Client: The target is a Hedgehog/Intein (Hint) domain-containing protein from Phyllobacteriaceae.

Target sequence: MVTFEQGRIAGNELFEVEHQRLSRLVADMDRLREGATVEELAGEAPPCLERWQLVQRPASCLVGLSFGHPLLPGIGRPIITSDLVLLTTDGSWARTVSRWYRLGTPADPESASKGYRPWN

Starting minibinder: MPKLKELWERRGYLLGGVAEEVRNIVENVKDPDEAFQKVFNIFVRPGTPESIKIVLAEFMQVIHDEIARRMQ

Structure prediction before any mutation:
Amino acid sequence: MVTFEQGRIAGNELFEVEHQRLSRLVADMDRLREGATVEELAGEAPPCLERWQLVQRPASCLVGLSFGHPLLPGIGRPIITSDLVLLTTDGSWARTVSRWYRLGTPADPESASKGYRPWN
Amino acid sequence: MPKLKELWERRGYLLGGVAEEVRNIVENVKDPDEAFQKVFNIFVRPGTPESIKIVLAEFMQVIHDEIARRMQ
Repeated sequence: MVTFEQGRIAGNELFEVEHQRLSRLVADMDRLREGATVEELAGEAPPCLERWQLVQRPASCLVGLSFGHPLLPGIGRPIITSDLVLLTTDGSWARTVSRWYRLGTPADPESASKGYRPWN
Repeated sequence: MPKLKELWERRGYLLGGVAEEVRNIVENVKDPDEAFQKVFNIFVRPGTPESIKIVLAEFMQVIHDEIARRMQ
């Protein structure tokens, strides 16, 4: 997840890195749809991952009350979003992998600071 | 909702003090919109541990997927 300030993309290194990573991924997906082989996309010397295991870890998303969702009807409908990709620094906008959300009041402003667990 | 029952069997033991409430939702609530609302109400309770919120979000995701499937 990358934070940014509207109108100030130049010089945001994390934004540029994420944009480049996502652009390359989408380009590879397009080439696969057009019939490219994985060997063509991986190139001459791809890294090899030995003794690998599939693991799962959490991804950030938003849970809250939705107004005006294009697919999920209802006023104040509780939802869970797809993965959070972009967040404006003022906390007023979020872009998930699916869509933009205008953000209202956080449910708990202190929990947005993260890092503290009351369960000890 | 078969995937919701499967998630309960696999992850329900991690829910600690809210496990019985979630089990009751999985077994008795047939309307996925109602099920989502009930899990969400547990999620937003003050003081819910982060480890439990992570598992509750998995349940909300599975219910969401069923809602989306029925809209197709």

Consultant: None of these binders has been made or tested; structures and binding effects alike are computed predictions.

Client: Would the A68I candidate bind less well than the starting design?

Consultant: No, it is predicted to bind better. A68, on binder helix 4, has no steady target contact, while isoleucine just reaches the target's L72. A longer hydrophobic side chain plausibly suits that leucine. This becomes the template, the best design so far, on which further edits are made.

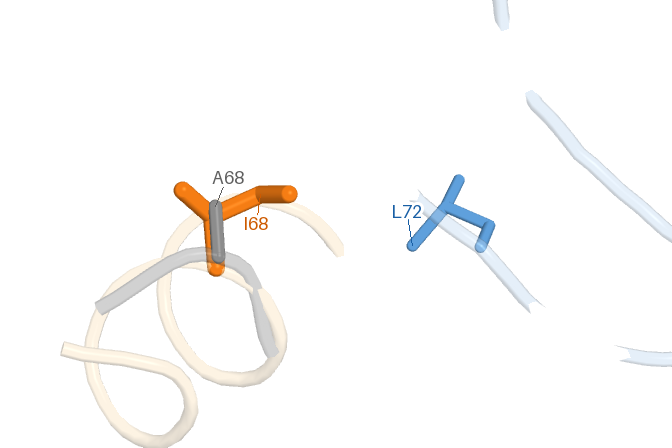
A68I beside target L72, with the old side chain gray, the new one orange and target residues blue. In every panel, a dashed line is a polar contact in that particular model; the text goes by what most predictions agree on, which may be fewer bonds.

Client: Does F40H/F43W hurt binding?

Consultant: Yes, predicted binding suffers badly. On binder helix 3, F40 lies against the target's V63, G64, L65 and P78, and F43 also meets that valine. The candidate has no reliable placement. Histidine may be too polar for this patch, or tryptophan too bulky. The template stays.

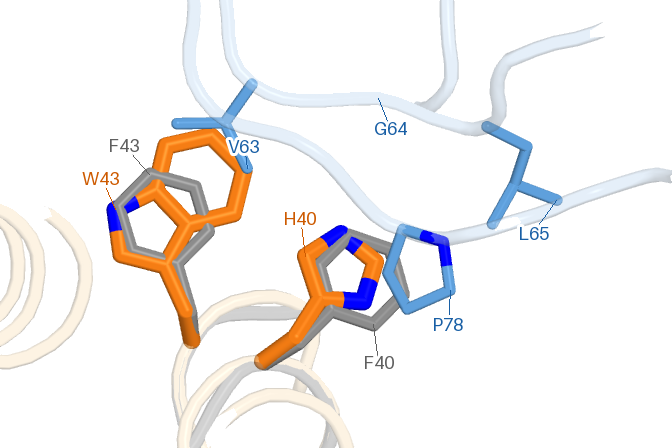
F40H/F43W laid onto the earlier design's pose, with target V63, G64, L65 and P78.

Client: Before I put Q37W on the order sheet, does it hurt binding?

Consultant: No, it is predicted to be essentially neutral. Glutamine and tryptophan both rest against the target's P78, so the large ring seems to add nothing useful. The template keeps Q37.

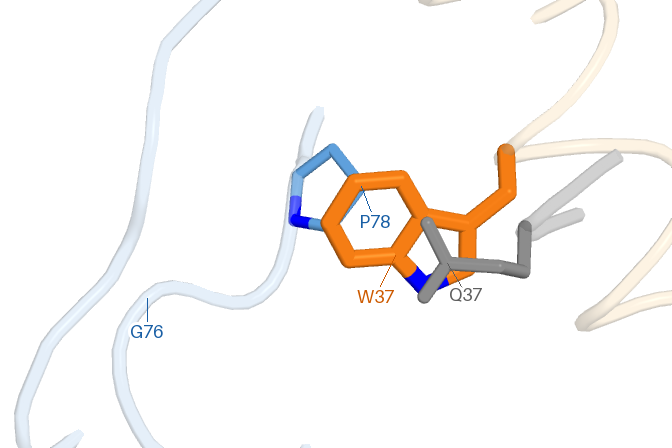
Q37W with target G76 and P78.

Client: Say what D33K does to the interaction.

Consultant: It greatly loosens the modelled interaction. D33, on binder helix 3, forms a salt bridge with the target's R77; with lysine, no clear binding mode emerges. Reversing the charge probably turns attraction into repulsion, and D33 stays.

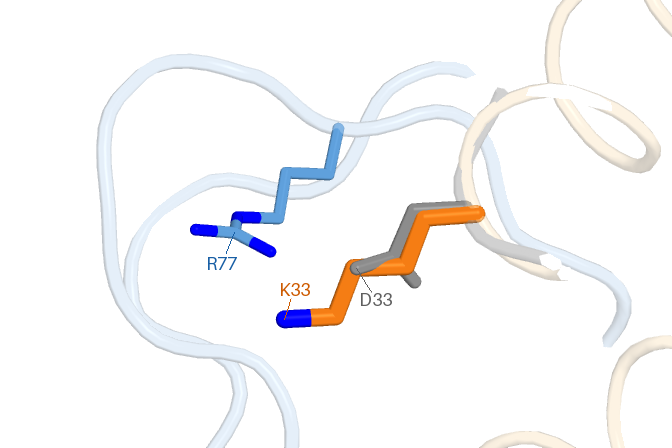
D33K with target R77.

Client: How does F40I/M71G look for binding?

Consultant: Very poor; predicted binding deteriorates sharply, and the binder's placement is uncertain. The edits remove the ring covering the target's V63 patch and the helix 4 methionine lying against target L72. Glycine can also destabilize a helix. Either edit could be responsible, and neither is kept.

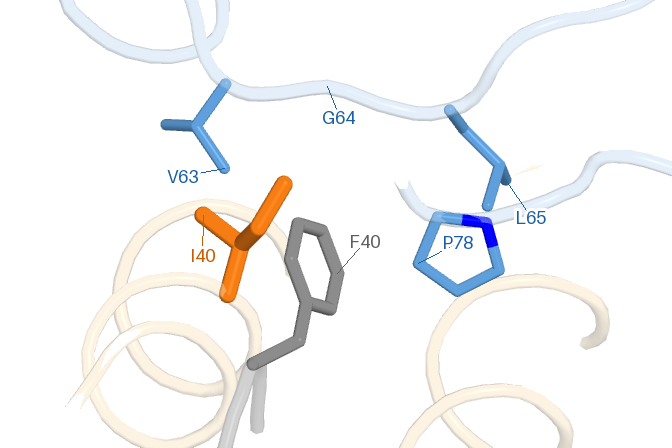
F40I with target V63, G64, L65 and P78.

Client: Would F43L bind less well than the template?

Consultant: Yes, less well, by prediction. Phenylalanine sits firmly against the target's V63, whereas leucine only grazes it. Hydrophobicity apparently isn't enough without the ring's reach and shape, so F43 stays.

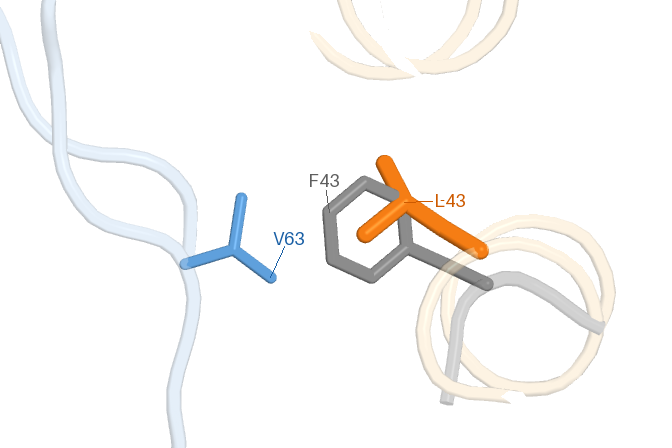
F43L with target V63.

Client: Does Q37R/V44F hurt binding?

Consultant: No, it is predicted to help. V44, on binder helix 3, has no lasting contact, but phenylalanine reaches the target's V63 and A107. Arginine touches target P78 more lightly than glutamine does. The added nonpolar packing is the likelier cause, though the pair doesn't isolate it. Both edits join A68I in the template.

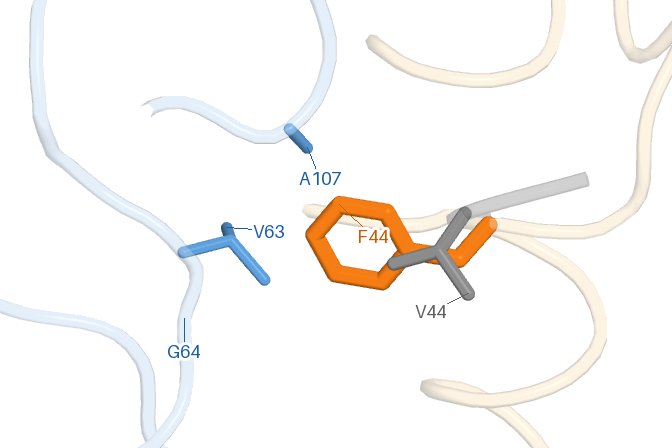
V44F with target V63, G64 and A107.

Client: Before I order K53Y/Q61H, does it hurt binding?

Consultant: Yes, computed binding suffers greatly, with no dependable arrangement of the complex. On binder helix 4, K53 has no steady target contact and Q61 only brushes the target's I80 and T81. Those contacts don't explain so large a loss. The template is unchanged.

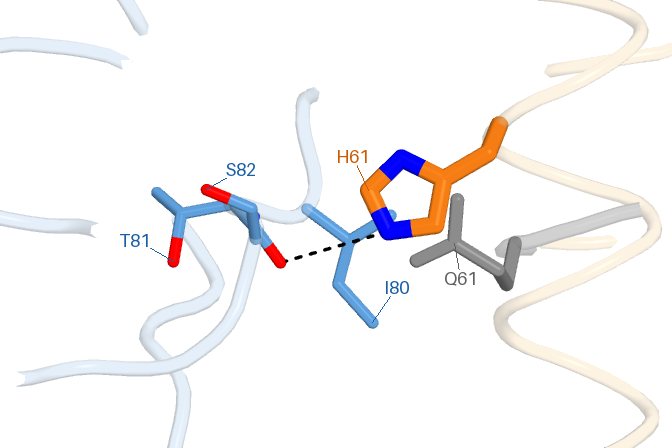
Q61H with target I80, T81 and S82.

Client: Say what F40I/F44W does to the interaction.

Consultant: It loosens it severely in the prediction. Isoleucine keeps the target's V63 and P78 but loses G64 and L65. Tryptophan holds target V63 and trades A107 for L65 and P78. Binder Q61 and I68 also settle against target I80 and L71, respectively. These gains may not replace the fit of the phenylalanines, which both stay.

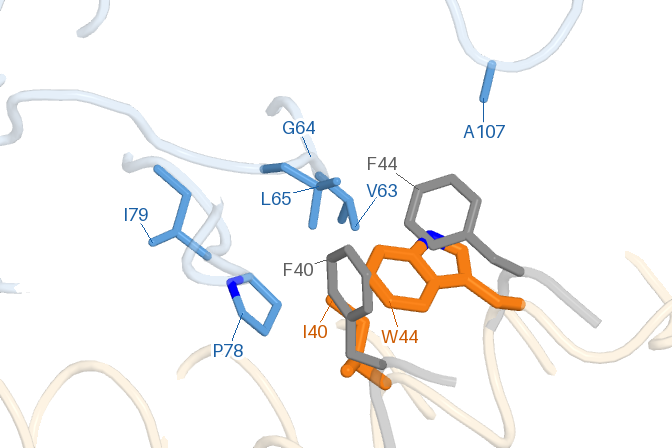
F40I/F44W with target V63, G64, L65, P78 and A107.

Client: How does R37A/F40L look?

Consultant: Very poor; expected binding falls steeply, and no convincing complex forms. Binder R37 only skims the target's P78, while binder F40 covers a broad patch, so losing the flat ring is the more plausible cause. Neither edit carries forward.

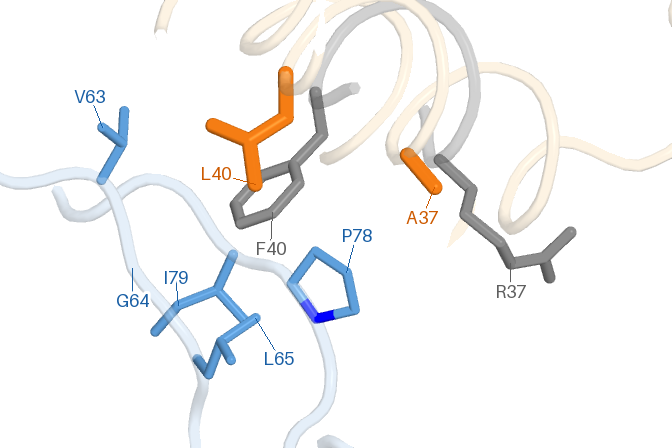
R37A/F40L with target V63, G64, L65 and P78.

Client: Would F43I bind less well than the template?

Consultant: Yes, it is predicted to bind far less well. The ring on the target's V63 is gone, and the binder cannot be placed reliably. Like leucine, isoleucine lacks phenylalanine's reach; its branching near the backbone may also suit the helix less. F43 stays.

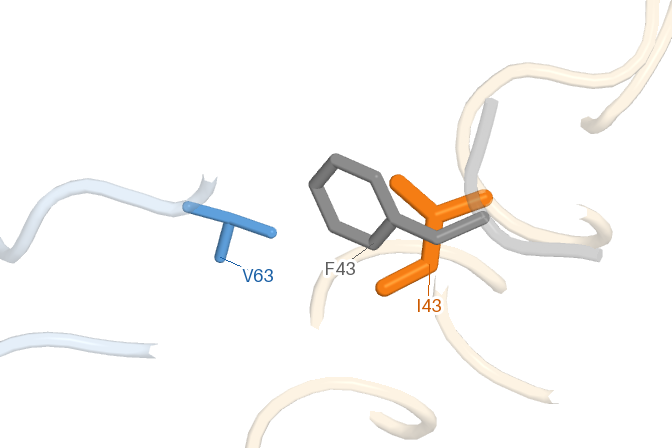
F43I laid onto the earlier design's pose, with target V63.

Client: Does A57M/H64M hurt binding?

Consultant: Yes, it hurts predicted binding. On binder helix 4, M57 presses on the target's I80, which alanine hardly reaches. M64 keeps histidine's contact with that isoleucine and adds target L72 and I79, while binder M71 also gains L72. The contacts don't explain the loss: more packing isn't automatically better. The template stands.

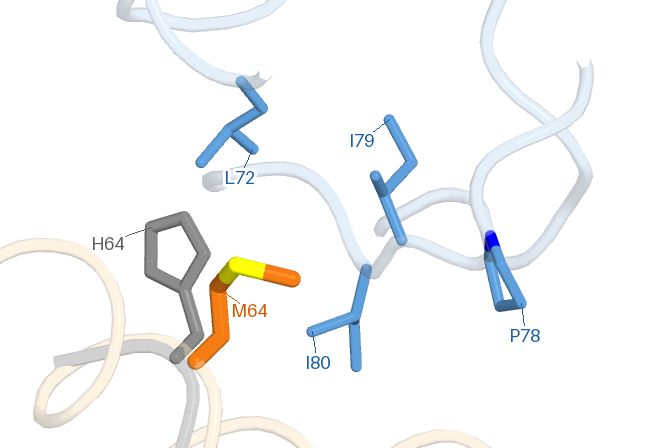
H64M with target L72, P78, I79 and I80.

Client: Before D33A/E50V goes on the order sheet, does it hurt binding?

Consultant: Yes, modelled binding suffers heavily. Alanine remains near the target's R77 but cannot form the salt bridge. Binder position 50 swaps a faint contact with target W119 for one with N120. The lost bridge is a likely cause, consistent with D33K, though E50V may contribute. Both are dropped.

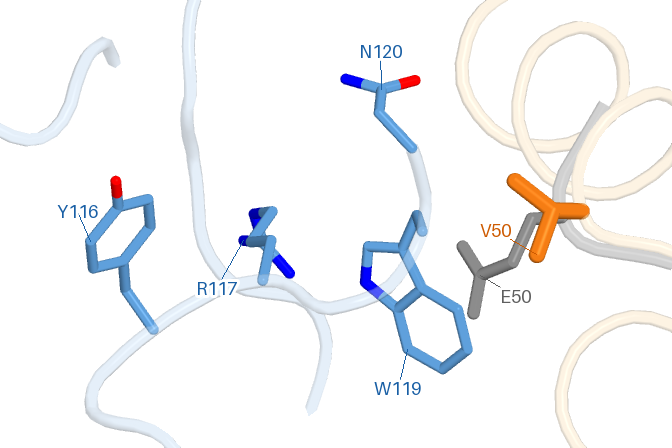
E50V with target Y116, R117, W119 and N120.

Client: Say what K53L does to the interaction.

Consultant: It loosens the predicted interaction drastically, leaving no trustworthy placement. Binder K53 has no steady partner on the target, so contacts offer no explanation. Its charge might matter, or it might support the binder's own fold. The lysine stays.

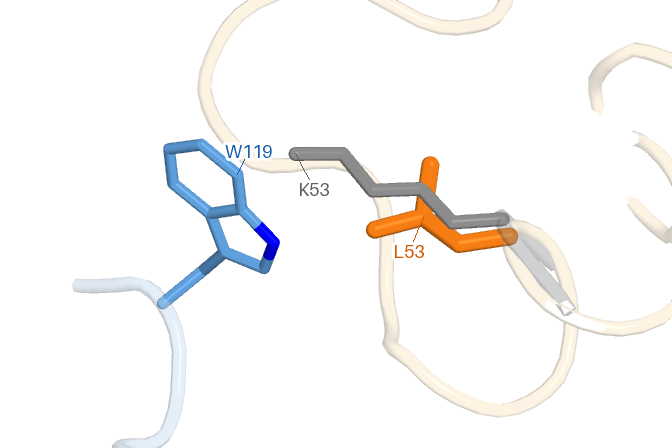
K53L laid onto the earlier design's pose, with target W119.

Client: How does E50W look for binding?

Consultant: Poor; predicted binding deteriorates. Glutamate lightly touches the target's W119, while the new tryptophan finds no stable contact. It may give up a useful charge without burying its ring in return. The template keeps E50.

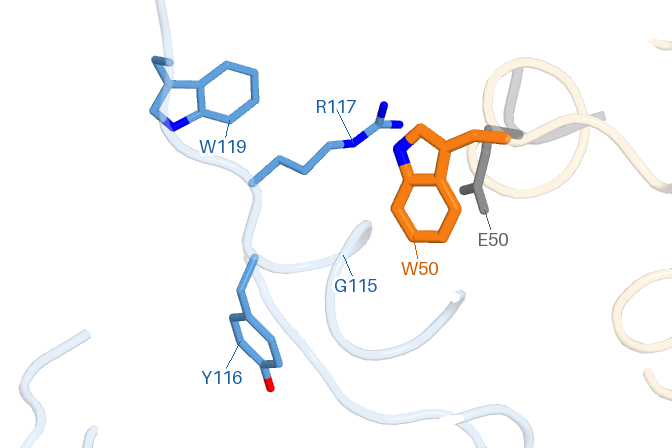
E50W with target G115, Y116, R117 and W119.

Client: Would F36L/H64Y bind less well than the template?

Consultant: Yes, far less well in the prediction, with the binding mode unresolved. F36, on binder helix 3, covers the target's P78, I79 and I80, and binder H64 meets that same I80. Leucine may underfill the site, or tyrosine may crowd it. Neither is adopted.

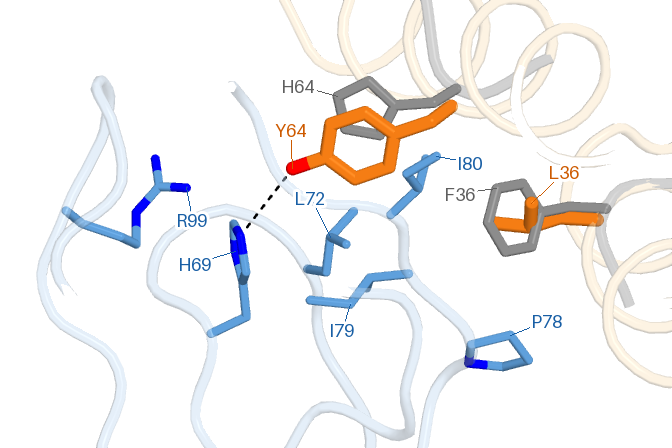
F36L/H64Y with target L72, P78, I79 and I80.

Client: Does F36V/M60I hurt binding?

Consultant: Yes, it is expected to hurt greatly, and the candidate finds no definite position. Valine is much smaller than the ring on the target's P78 to I80 strand. M60, on binder helix 4, spans target V63 and I80, which a stiffer isoleucine may not manage. The effects can't be separated, and the template stays.

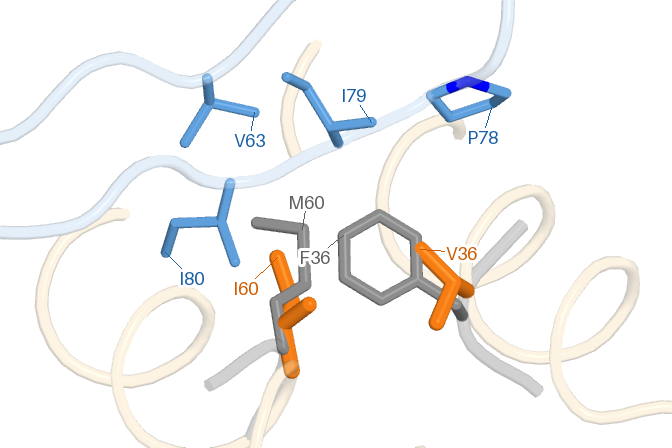
F36V/M60I laid onto the earlier design's pose, with target V63, P78, I79 and I80.

Client: Before I order H64Q, does it hurt binding?

Consultant: No, it actually helps predicted binding. Glutamine retains histidine's packing against the target's I80, adds L72, and hydrogen-bonds to the I80 backbone. Its flexible amide probably suits that strand's exposed backbone. Elsewhere, binder P46, I54 and M71 gain contacts with target S113, P58 and P73, respectively. H64Q enters the template.

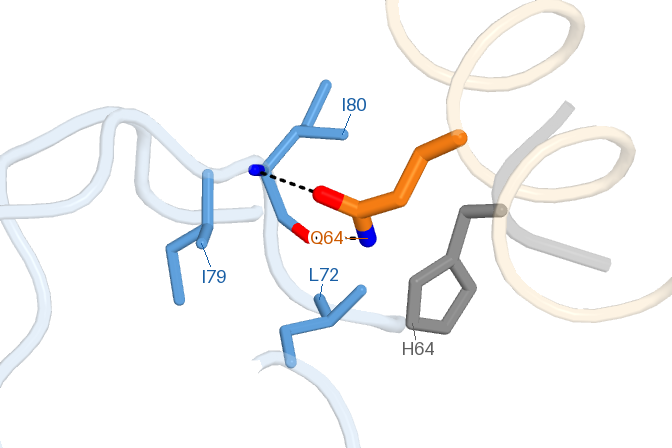
H64Q with target L72, I79 and I80.

Client: Say what R37Q/M71Q does to the interaction.

Consultant: Nothing notable; the predicted interaction holds. In this template R37 rests on the target's P78, which glutamine only grazes. Binder position 71 exchanges packing on target P73 for a hydrogen bond to the backbone of target L71. The changes may offset each other, and the template is retained.

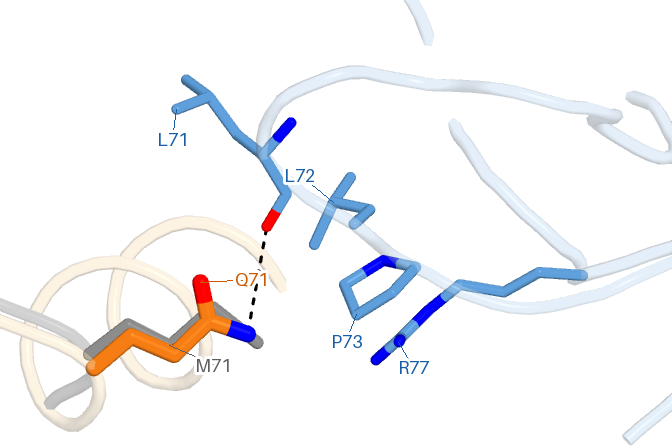
M71Q with target L71, L72, P73 and R77.

Client: Which design is best overall?

Consultant: The one carrying Q37R/V44F/H64Q/A68I. It is predicted to bind far better than the start, and its interface is modelled with confidence.

Its sequence: MPKLKELWERRGYLLGGVAEEVRNIVENVKDPDEAFRKVFNIFFRPGTPESIKIVLAEFMQVIQDEIIRRMQ

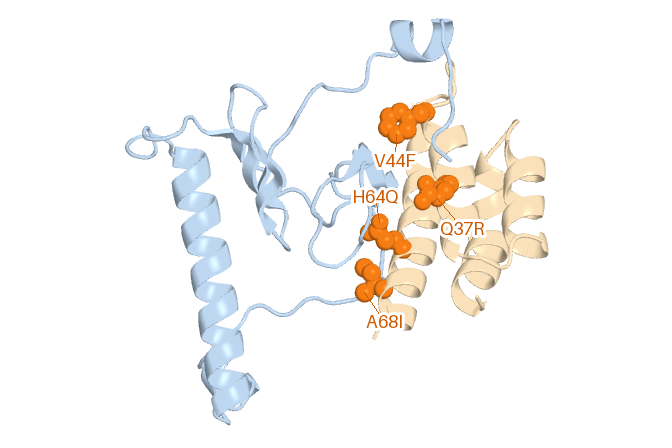
The whole final complex, with the target pale blue, the binder pale orange and side chains that differ from the start as orange spheres.

Client: What does this target want from a binder?

Consultant: The predictions favor a hydrophobic face over the target's V63 to L65 and P78 to I80 strands, supplied by binder F36, F40, F43, F44 and M60. The case for phenylalanine is cleanest at 43, since the others change only in paired edits. Around that core, they favor an acidic D33 opposite target R77, a Q64 amide bonding to the target's I80 backbone, and a hydrophobic I68 beside target L72. Binder position 37 appears tolerant, and 71 may accept a polar side chain.

They disfavor a positive charge at binder position 33, smaller aliphatic residues in place of the core rings, and hydrophobic replacements for binder E50 or K53, even though those make little direct contact. Extra bulk alone brings no dependable predicted gain, even when it adds contacts.